An exposed β-sheet poses an awkward chemical problem for a binder. Its edge offers backbone groups that need precisely aligned hydrogen-bond partners, while its face mixes greasy side chains with polar ones that are costly to pull out of water. The site here, on a bulb-type lectin domain-containing protein from a Deltaproteobacteria bacterium, also has acidic and basic residues around its rim. Every structure and outcome below is a computed prediction, and none comes from an experiment.

The target sequence: MRQWTQQLDSSGNDYCNSITSDSSGNVYVTGQTNGSLDGNTNAGGYDFFIVKYNSSGVKQWTKQLGTSGNDYGHDITSDSSGNIYVTGETYGSLDGNTNAGSHDLFVVKYISLGTKRWTKQLRSSSGDRGYSITSDSSGNVYVAGVTSGDLDGNTNAGDSDLIVVKYDPDGNKQ

The starting design, a 66-residue minibinder: MSIIEIREYGKAEYSKIRMDEDGDLIIKAKVRDKDDPNILKIITIKIFKENGEDKYELLDEEIIKQ

Computed backbone of the complex, before any changes:
């Protein structure tokens, strides 16, 4: 039985929310940090991160991306072509996107080498969160999450309706 | 359609999605019942295409206590 253990270490709090592997045995972890991981610069509050380890547990790269607000990486998946996708929620505007509510569902695509391909935020009139992500053999990705209804009144129950969002390989909503 | 919104089973507190062997999406979600918020449930929903349209159906529902 082979196993290895790794720690994330920053000047702040680090939370690991999800993990995935690829067909080569690489392991990718996502979460959020209010510090700075492996030489990255914290943009404010919590930033989400991706850390890649090879099959022997050796760290390959660390990406940290965020806004001046909080940014959470809730789930990560890989596809058969070596692409890596993270979904979560952001309280700001990632990579030139426009934040449409208090928090937006985001999806970000990286390749195995750590190059970011695209970043998308769901632009609804309410708050949105991405909780889970999967891909198909054509490179489409599907996010299950919630959209909050308006907070314009004295509604005591949350209006977190279940949603599923599809993006094609280029990050266009389908 | 790029977004499917599912309202009839309750307010979701989290969800998980996977693709089954037929290429259909399976969503497992923790929802709070829309008629009685003291009831917490785990639901399983299948999303599939029928004549080019996205459809969904409830596969399972299990009441849990909070």

In the starting model, the binder's first strand pairs with a target strand, I4 and I6 making backbone hydrogen bonds to the target's V164 and L162. The binder's second strand crosses the target's Y131, S132 and Y142, and its third and fourth add hydrophobic side chains. Each mutant is made from the running best and compared with it, beginning with this design.

The first mutant, A29L, is predicted to bind worse. Both side chains rest against the target's L162, so the extra bulk finds no new partner. Meanwhile the binder's A12 loses its backbone hydrogen bond to target S160, and its K11 lets go of target D159 and D161. Leucine may be pushing the neighbouring strand out of place.

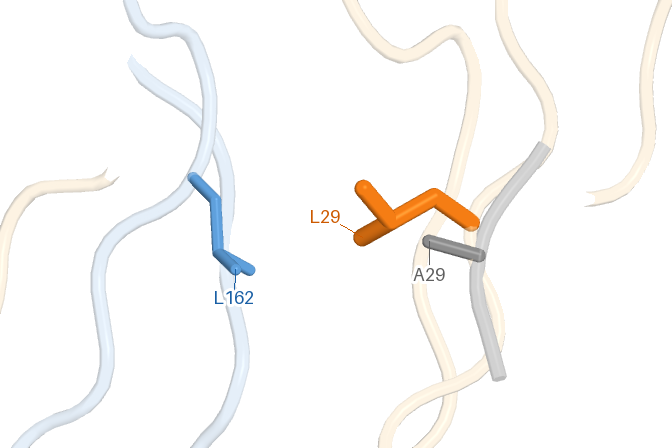
A29L beside the target's L162, with the old side chain in gray, the new one in orange and target residues in blue. Each close-up shows one of several predicted models, with close polar atoms joined by dashes; the text counts only contacts that most of the models share.

K16M is predicted to be neutral. The binder's lysine only grazes target S132, and methionine merely brushes S132 and A144. The salt bridge from binder K11 to target D161 disappears at no evident cost. The starting design stays.

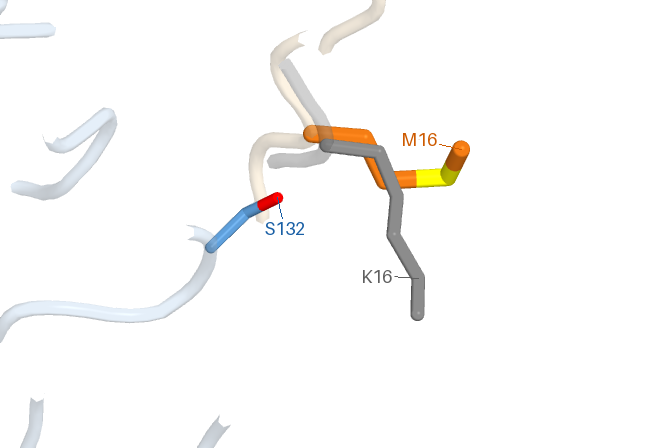
K16M and the target's S132.

With L25I, the modelled interface deteriorates. Either isomer lies against the target's Y142, but the binder's I47 loses its contact with target V164. Moving the branch closer to the backbone probably disturbs how these hydrophobic side chains fit together.

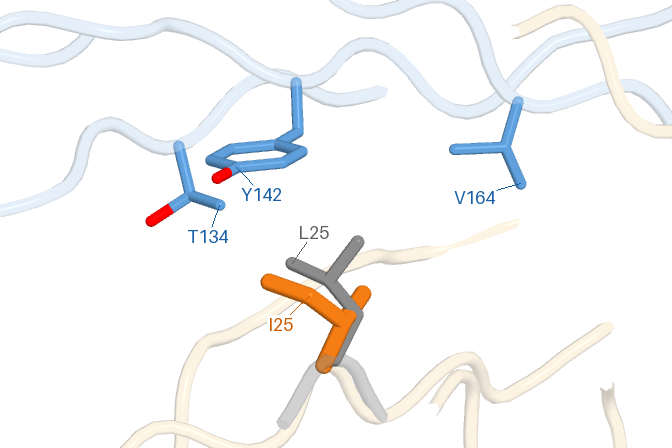
L25I with target residues T134, Y142 and V164.

R7M+E13D+A29V is predicted to be deleterious. Methionine still touches the target's D161 but cannot replace arginine's salt bridge to it. Position 13 stays at the fringe of target Y131, valine meets L162 as alanine did, and binder S15 gains a hydrogen bond to the backbone of target A144. The lost charge pair and the extra bulk at 29 are both plausible causes.

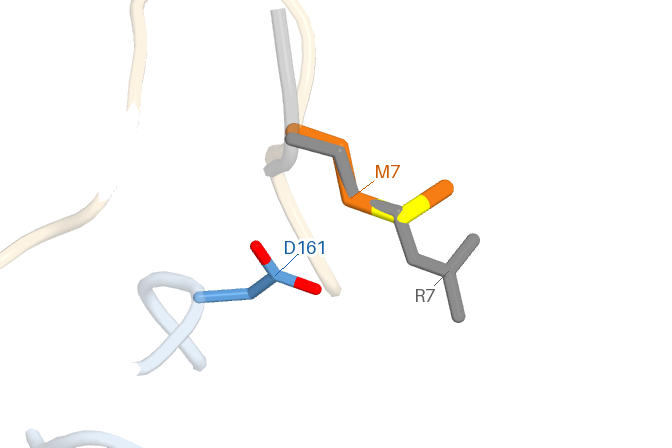
R7M next to the target's D161.

I3R+R7K+A12I is also predicted to bind worse. R3 gives up isoleucine's contacts with target L122 and I163, finding a salt bridge to D128 and a hydrogen bond to T147. I12 spreads onto target V146 and D161, while binder A29 loses touch with L162. Neither K7 nor the binder's K11 now forms a salt bridge with D161, which may outweigh the gains, though no single mutation can be blamed.

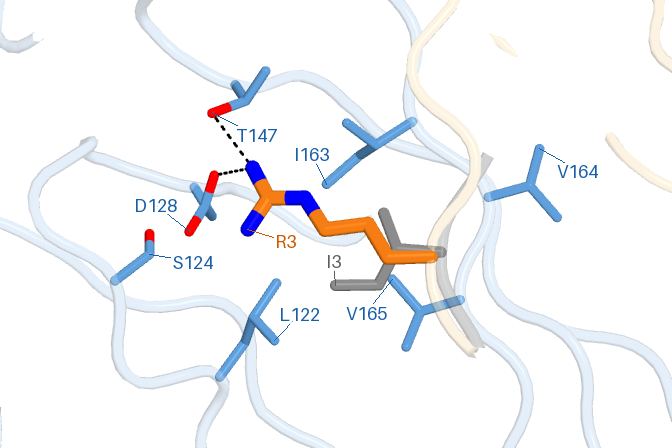
I3R among target residues including L122, D128, T147 and V165.

The modelled interface improves with I3E+E5R+E13L. E3 trades hydrophobic contacts with the target's L122, I163 and V165 for a salt bridge to K173. R5 keeps the contact with target I163 and removes a negative charge that sat close to D161. L13 only skims target Y131 and V146, and binder M1 exchanges a backbone hydrogen bond to Q174 for contact with Y142. Better charge matching is a reasonable explanation, but the credit belongs to the set. All three mutations are carried forward as the new running best.

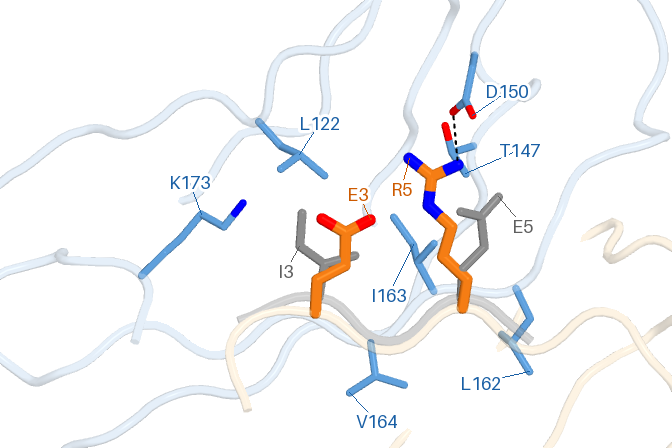
E5R and I3E with nearby target residues, including L122, I163 and K173.

K11G is predicted to be deleterious. In this background the binder's lysine has only glancing contact with the target loop from G158 to S160, so the contacts explain little. Glycine may loosen the strand, or a positive charge may be useful near this acidic loop even without a steady salt bridge.

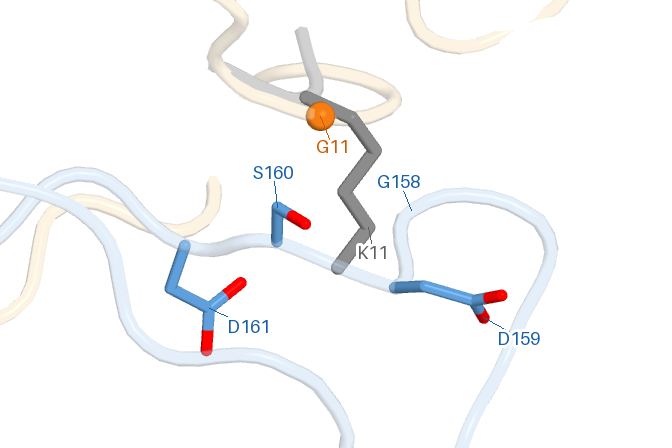
K11G beside the target's G158, D159, S160 and D161.

Predicted binding falls sharply with L13I+M19S+L25F. Position 13 remains peripheral, but serine is too short to cover the target's D136 and Y142 as methionine did. F25 touches Y142 and reaches T134, and binder K16 settles against target S132, yet the binder's M1 and I17 both come away from Y142. The thinner cover over that tyrosine may account for the drop.

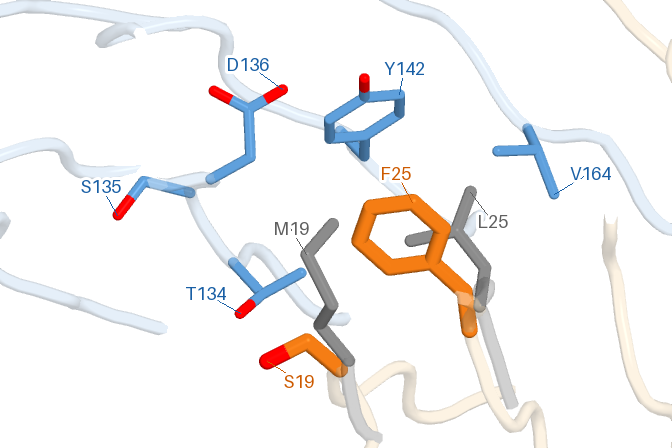
L25F and M19S around target residues T134, D136 and Y142.

M19I makes no appreciable difference to predicted binding. Isoleucine keeps the contacts with target D136 and Y142 and adds T134, suggesting that another sizeable hydrophobic residue can do methionine's job. The running best retains M19.

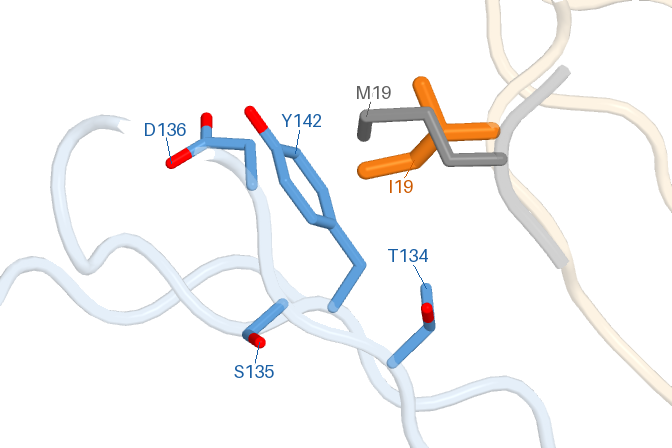
M19I with the target's T134, S135, D136 and Y142.

The I47Y mutant is predicted to bind worse. Isoleucine sits against the target's V164, whereas tyrosine finds no lasting partner on the target. The binder's N-terminus suffers too: M1 leaves target Y142, and S2 loses its backbone hydrogen bond to K166 and its packing against Q174. Binder K16 gains contact with S132, but the ring seems a poor fit for a space that suits an aliphatic side chain.

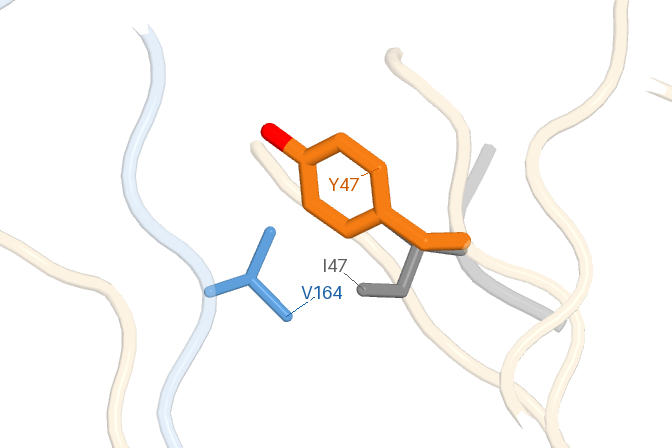
I47Y and the target's V164.

I4L+L13M+I17E is predicted to be strongly deleterious. L4 preserves the backbone bond to target V164, and M13 is as marginal as leucine was. E17 keeps isoleucine's contacts, reaches target V143 and adds hydrogen bonds to S132 and the A144 backbone, which binder S15 also bonds to. However, it puts a carboxylate into a partly hydrophobic patch beside target Y142. The cost of stripping water from that charge is a likely culprit, although the mutation is not tested alone.

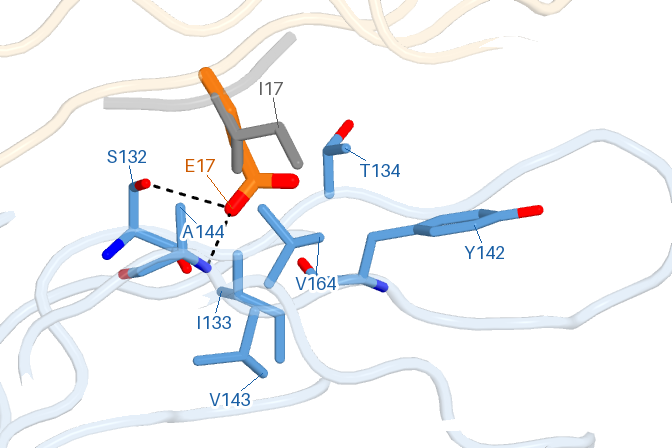
I17E among target residues including S132, T134, Y142 and A144.

The modelled interface deteriorates with I4F+R5L+K16R. F4 retains the backbone bond to target V164, L5 touches I163 as arginine did, and R16 gains a salt bridge to target D75. Binder M1 loses contact with Y142. Removing a positive charge near the acidic rim could matter, as could the bulk of phenylalanine, but the contacts do not settle it.

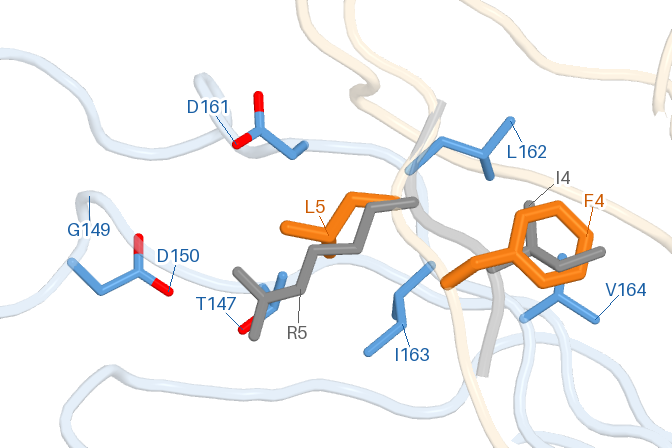
R5L and I4F with target residues including D161, I163 and V164.

I27V is predicted to be neutral. The shorter side chain still meets the target's L162 but no longer reaches V164. The binder's I17 picks up V164 while releasing Y142, which may compensate. I27 stays.

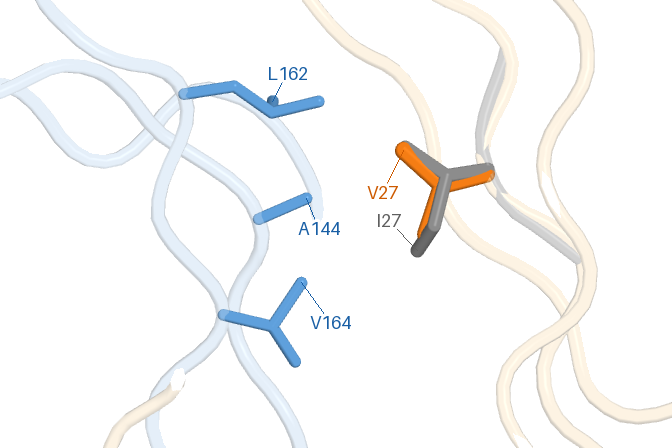
I27V near the target's A144, L162 and V164.

I4T+I6N+Y14L is predicted to bind far worse, and the model cannot place the binder reliably. In the running best, I4 and I6 pair with the target's backbone, I6 also leans on L162, and Y14 lies against target Y131. Making the pairing strand more polar while removing that aromatic ring may undermine both the fold and the interface, but there are no dependable new contacts to check.

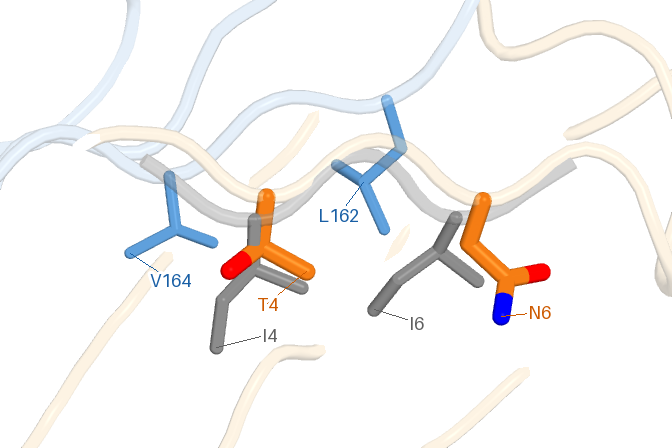
I4T and I6N with the target's L162 and V164.

R32V leaves predicted binding essentially unchanged. Neither side chain makes lasting contact with the target, consistent with a position outside the interface, and the mutation is not kept.

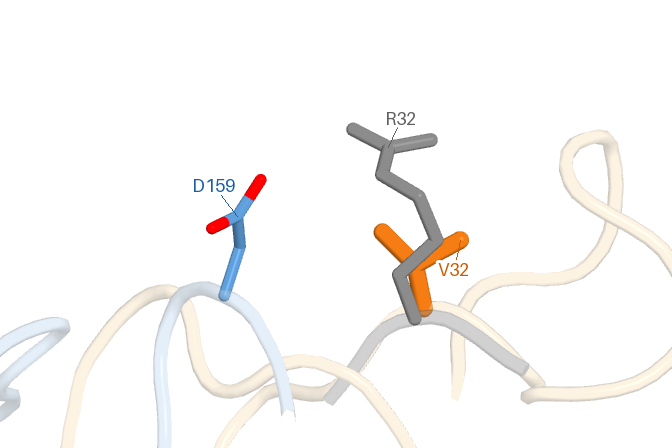
R32V and the target's D159.

For I4T+I17F+L25Q, predicted binding drops steeply and the binder's placement is uncertain. The original I17 and L25 both touch target Y142, so a bulky ring and a polar amide could disrupt that patch. This mutant also shares I4T with the other one that could not be placed, which casts suspicion on threonine without proving it responsible.

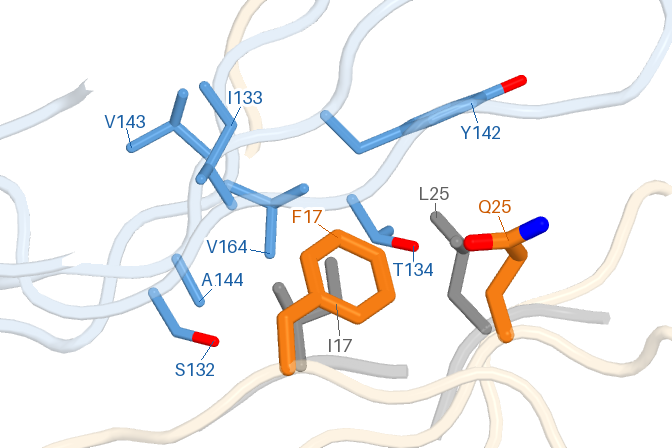
I17F and L25Q with target residues including S132, Y142, A144 and V164.

M1L is predicted to be neutral. Leucine gives up methionine's contact with target Y142 and only brushes Q174, so that terminal contact appears dispensable. The running best is unchanged.

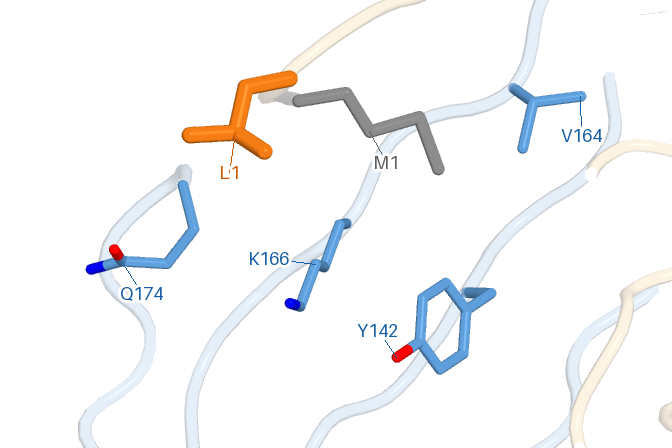
M1L near the target's Y142, V164, K166 and Q174.

S15A is predicted to be beneficial. Serine donates a hydrogen bond to the backbone of target G145, while alanine nestles against A144. A hydroxyl at an interface must repay the bonds it gives up with water, and here a plain methyl group seems the better bargain. The mutation stands alone, so it earns the credit and joins the running best.

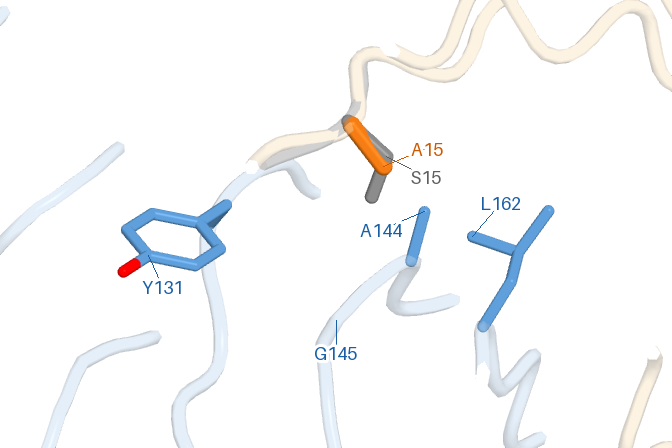
S15A with the target's Y131, A144, G145 and L162.

With A29M, the modelled interface deteriorates. Methionine touches target L162 just as alanine does, but binder A15 loses its contact with A144. At the N-terminus, S2 gains a hydrogen bond to the backbone of target Q174 while M1 leaves K166. As with leucine, a larger residue at 29 appears to displace the second strand, so alanine stays.

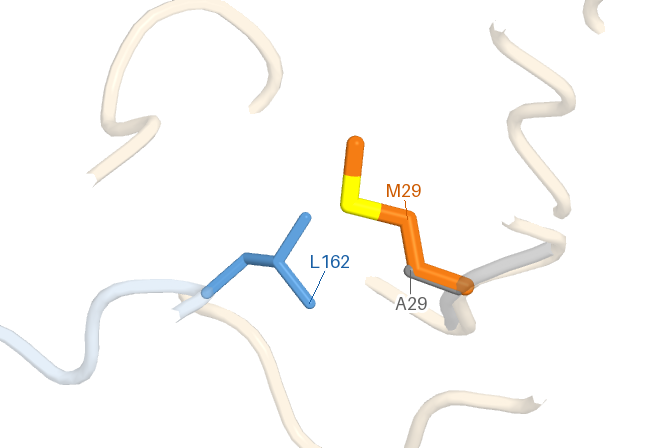
A29M against the target's L162.

The best design overall carries I3E+E5R+E13L+S15A. It is predicted to bind far better than the start, with a confidently modelled interface.

Its sequence: MSEIRIREYGKALYAKIRMDEDGDLIIKAKVRDKDDPNILKIITIKIFKENGEDKYELLDEEIIKQ

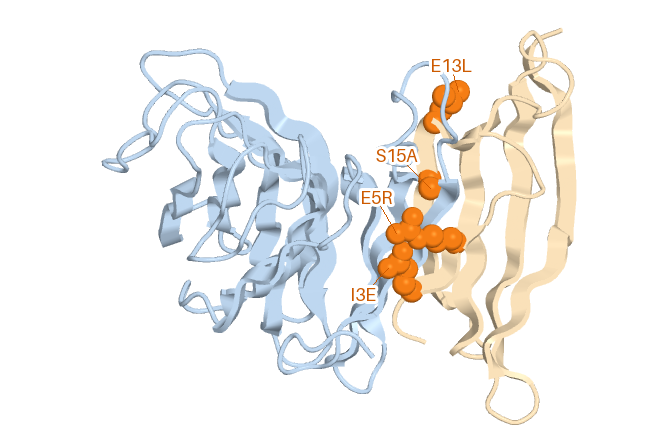
The final complex, with the target in pale blue, the binder in pale orange and the side chains that differ from the start as orange spheres.

The predictions favor a binder that extends the target's sheet, with backbone hydrogen bonds from positions 2, 4, 6 and 12 to the target's K166, V164, L162 and S160. Around that pairing they favor aliphatic side chains: I17, L25 and methionine or isoleucine at 19 over target Y142, and I6, I47 and isoleucine or valine at 27 over target L162 and V164. Small residues suit the close approaches, with alanine at 15 against target A144 and at 29 against L162. The best design also keeps Y14 on target Y131 and K11 near the acidic loop, and it matches the rim's charges, with E3 facing target K173, R7 facing D161 and arginine replacing the acid at 5. Binder positions 1, 16 and 32 tolerate the single substitutions tried.

The predictions argue against extra bulk at 29, tyrosine at 47, isoleucine at 25 and glycine at 11. Less certainly, since the evidence comes from combined mutations, they disfavor polar or charged residues at 4, 6, 17, 19 and 25, and losing the arginine at 7.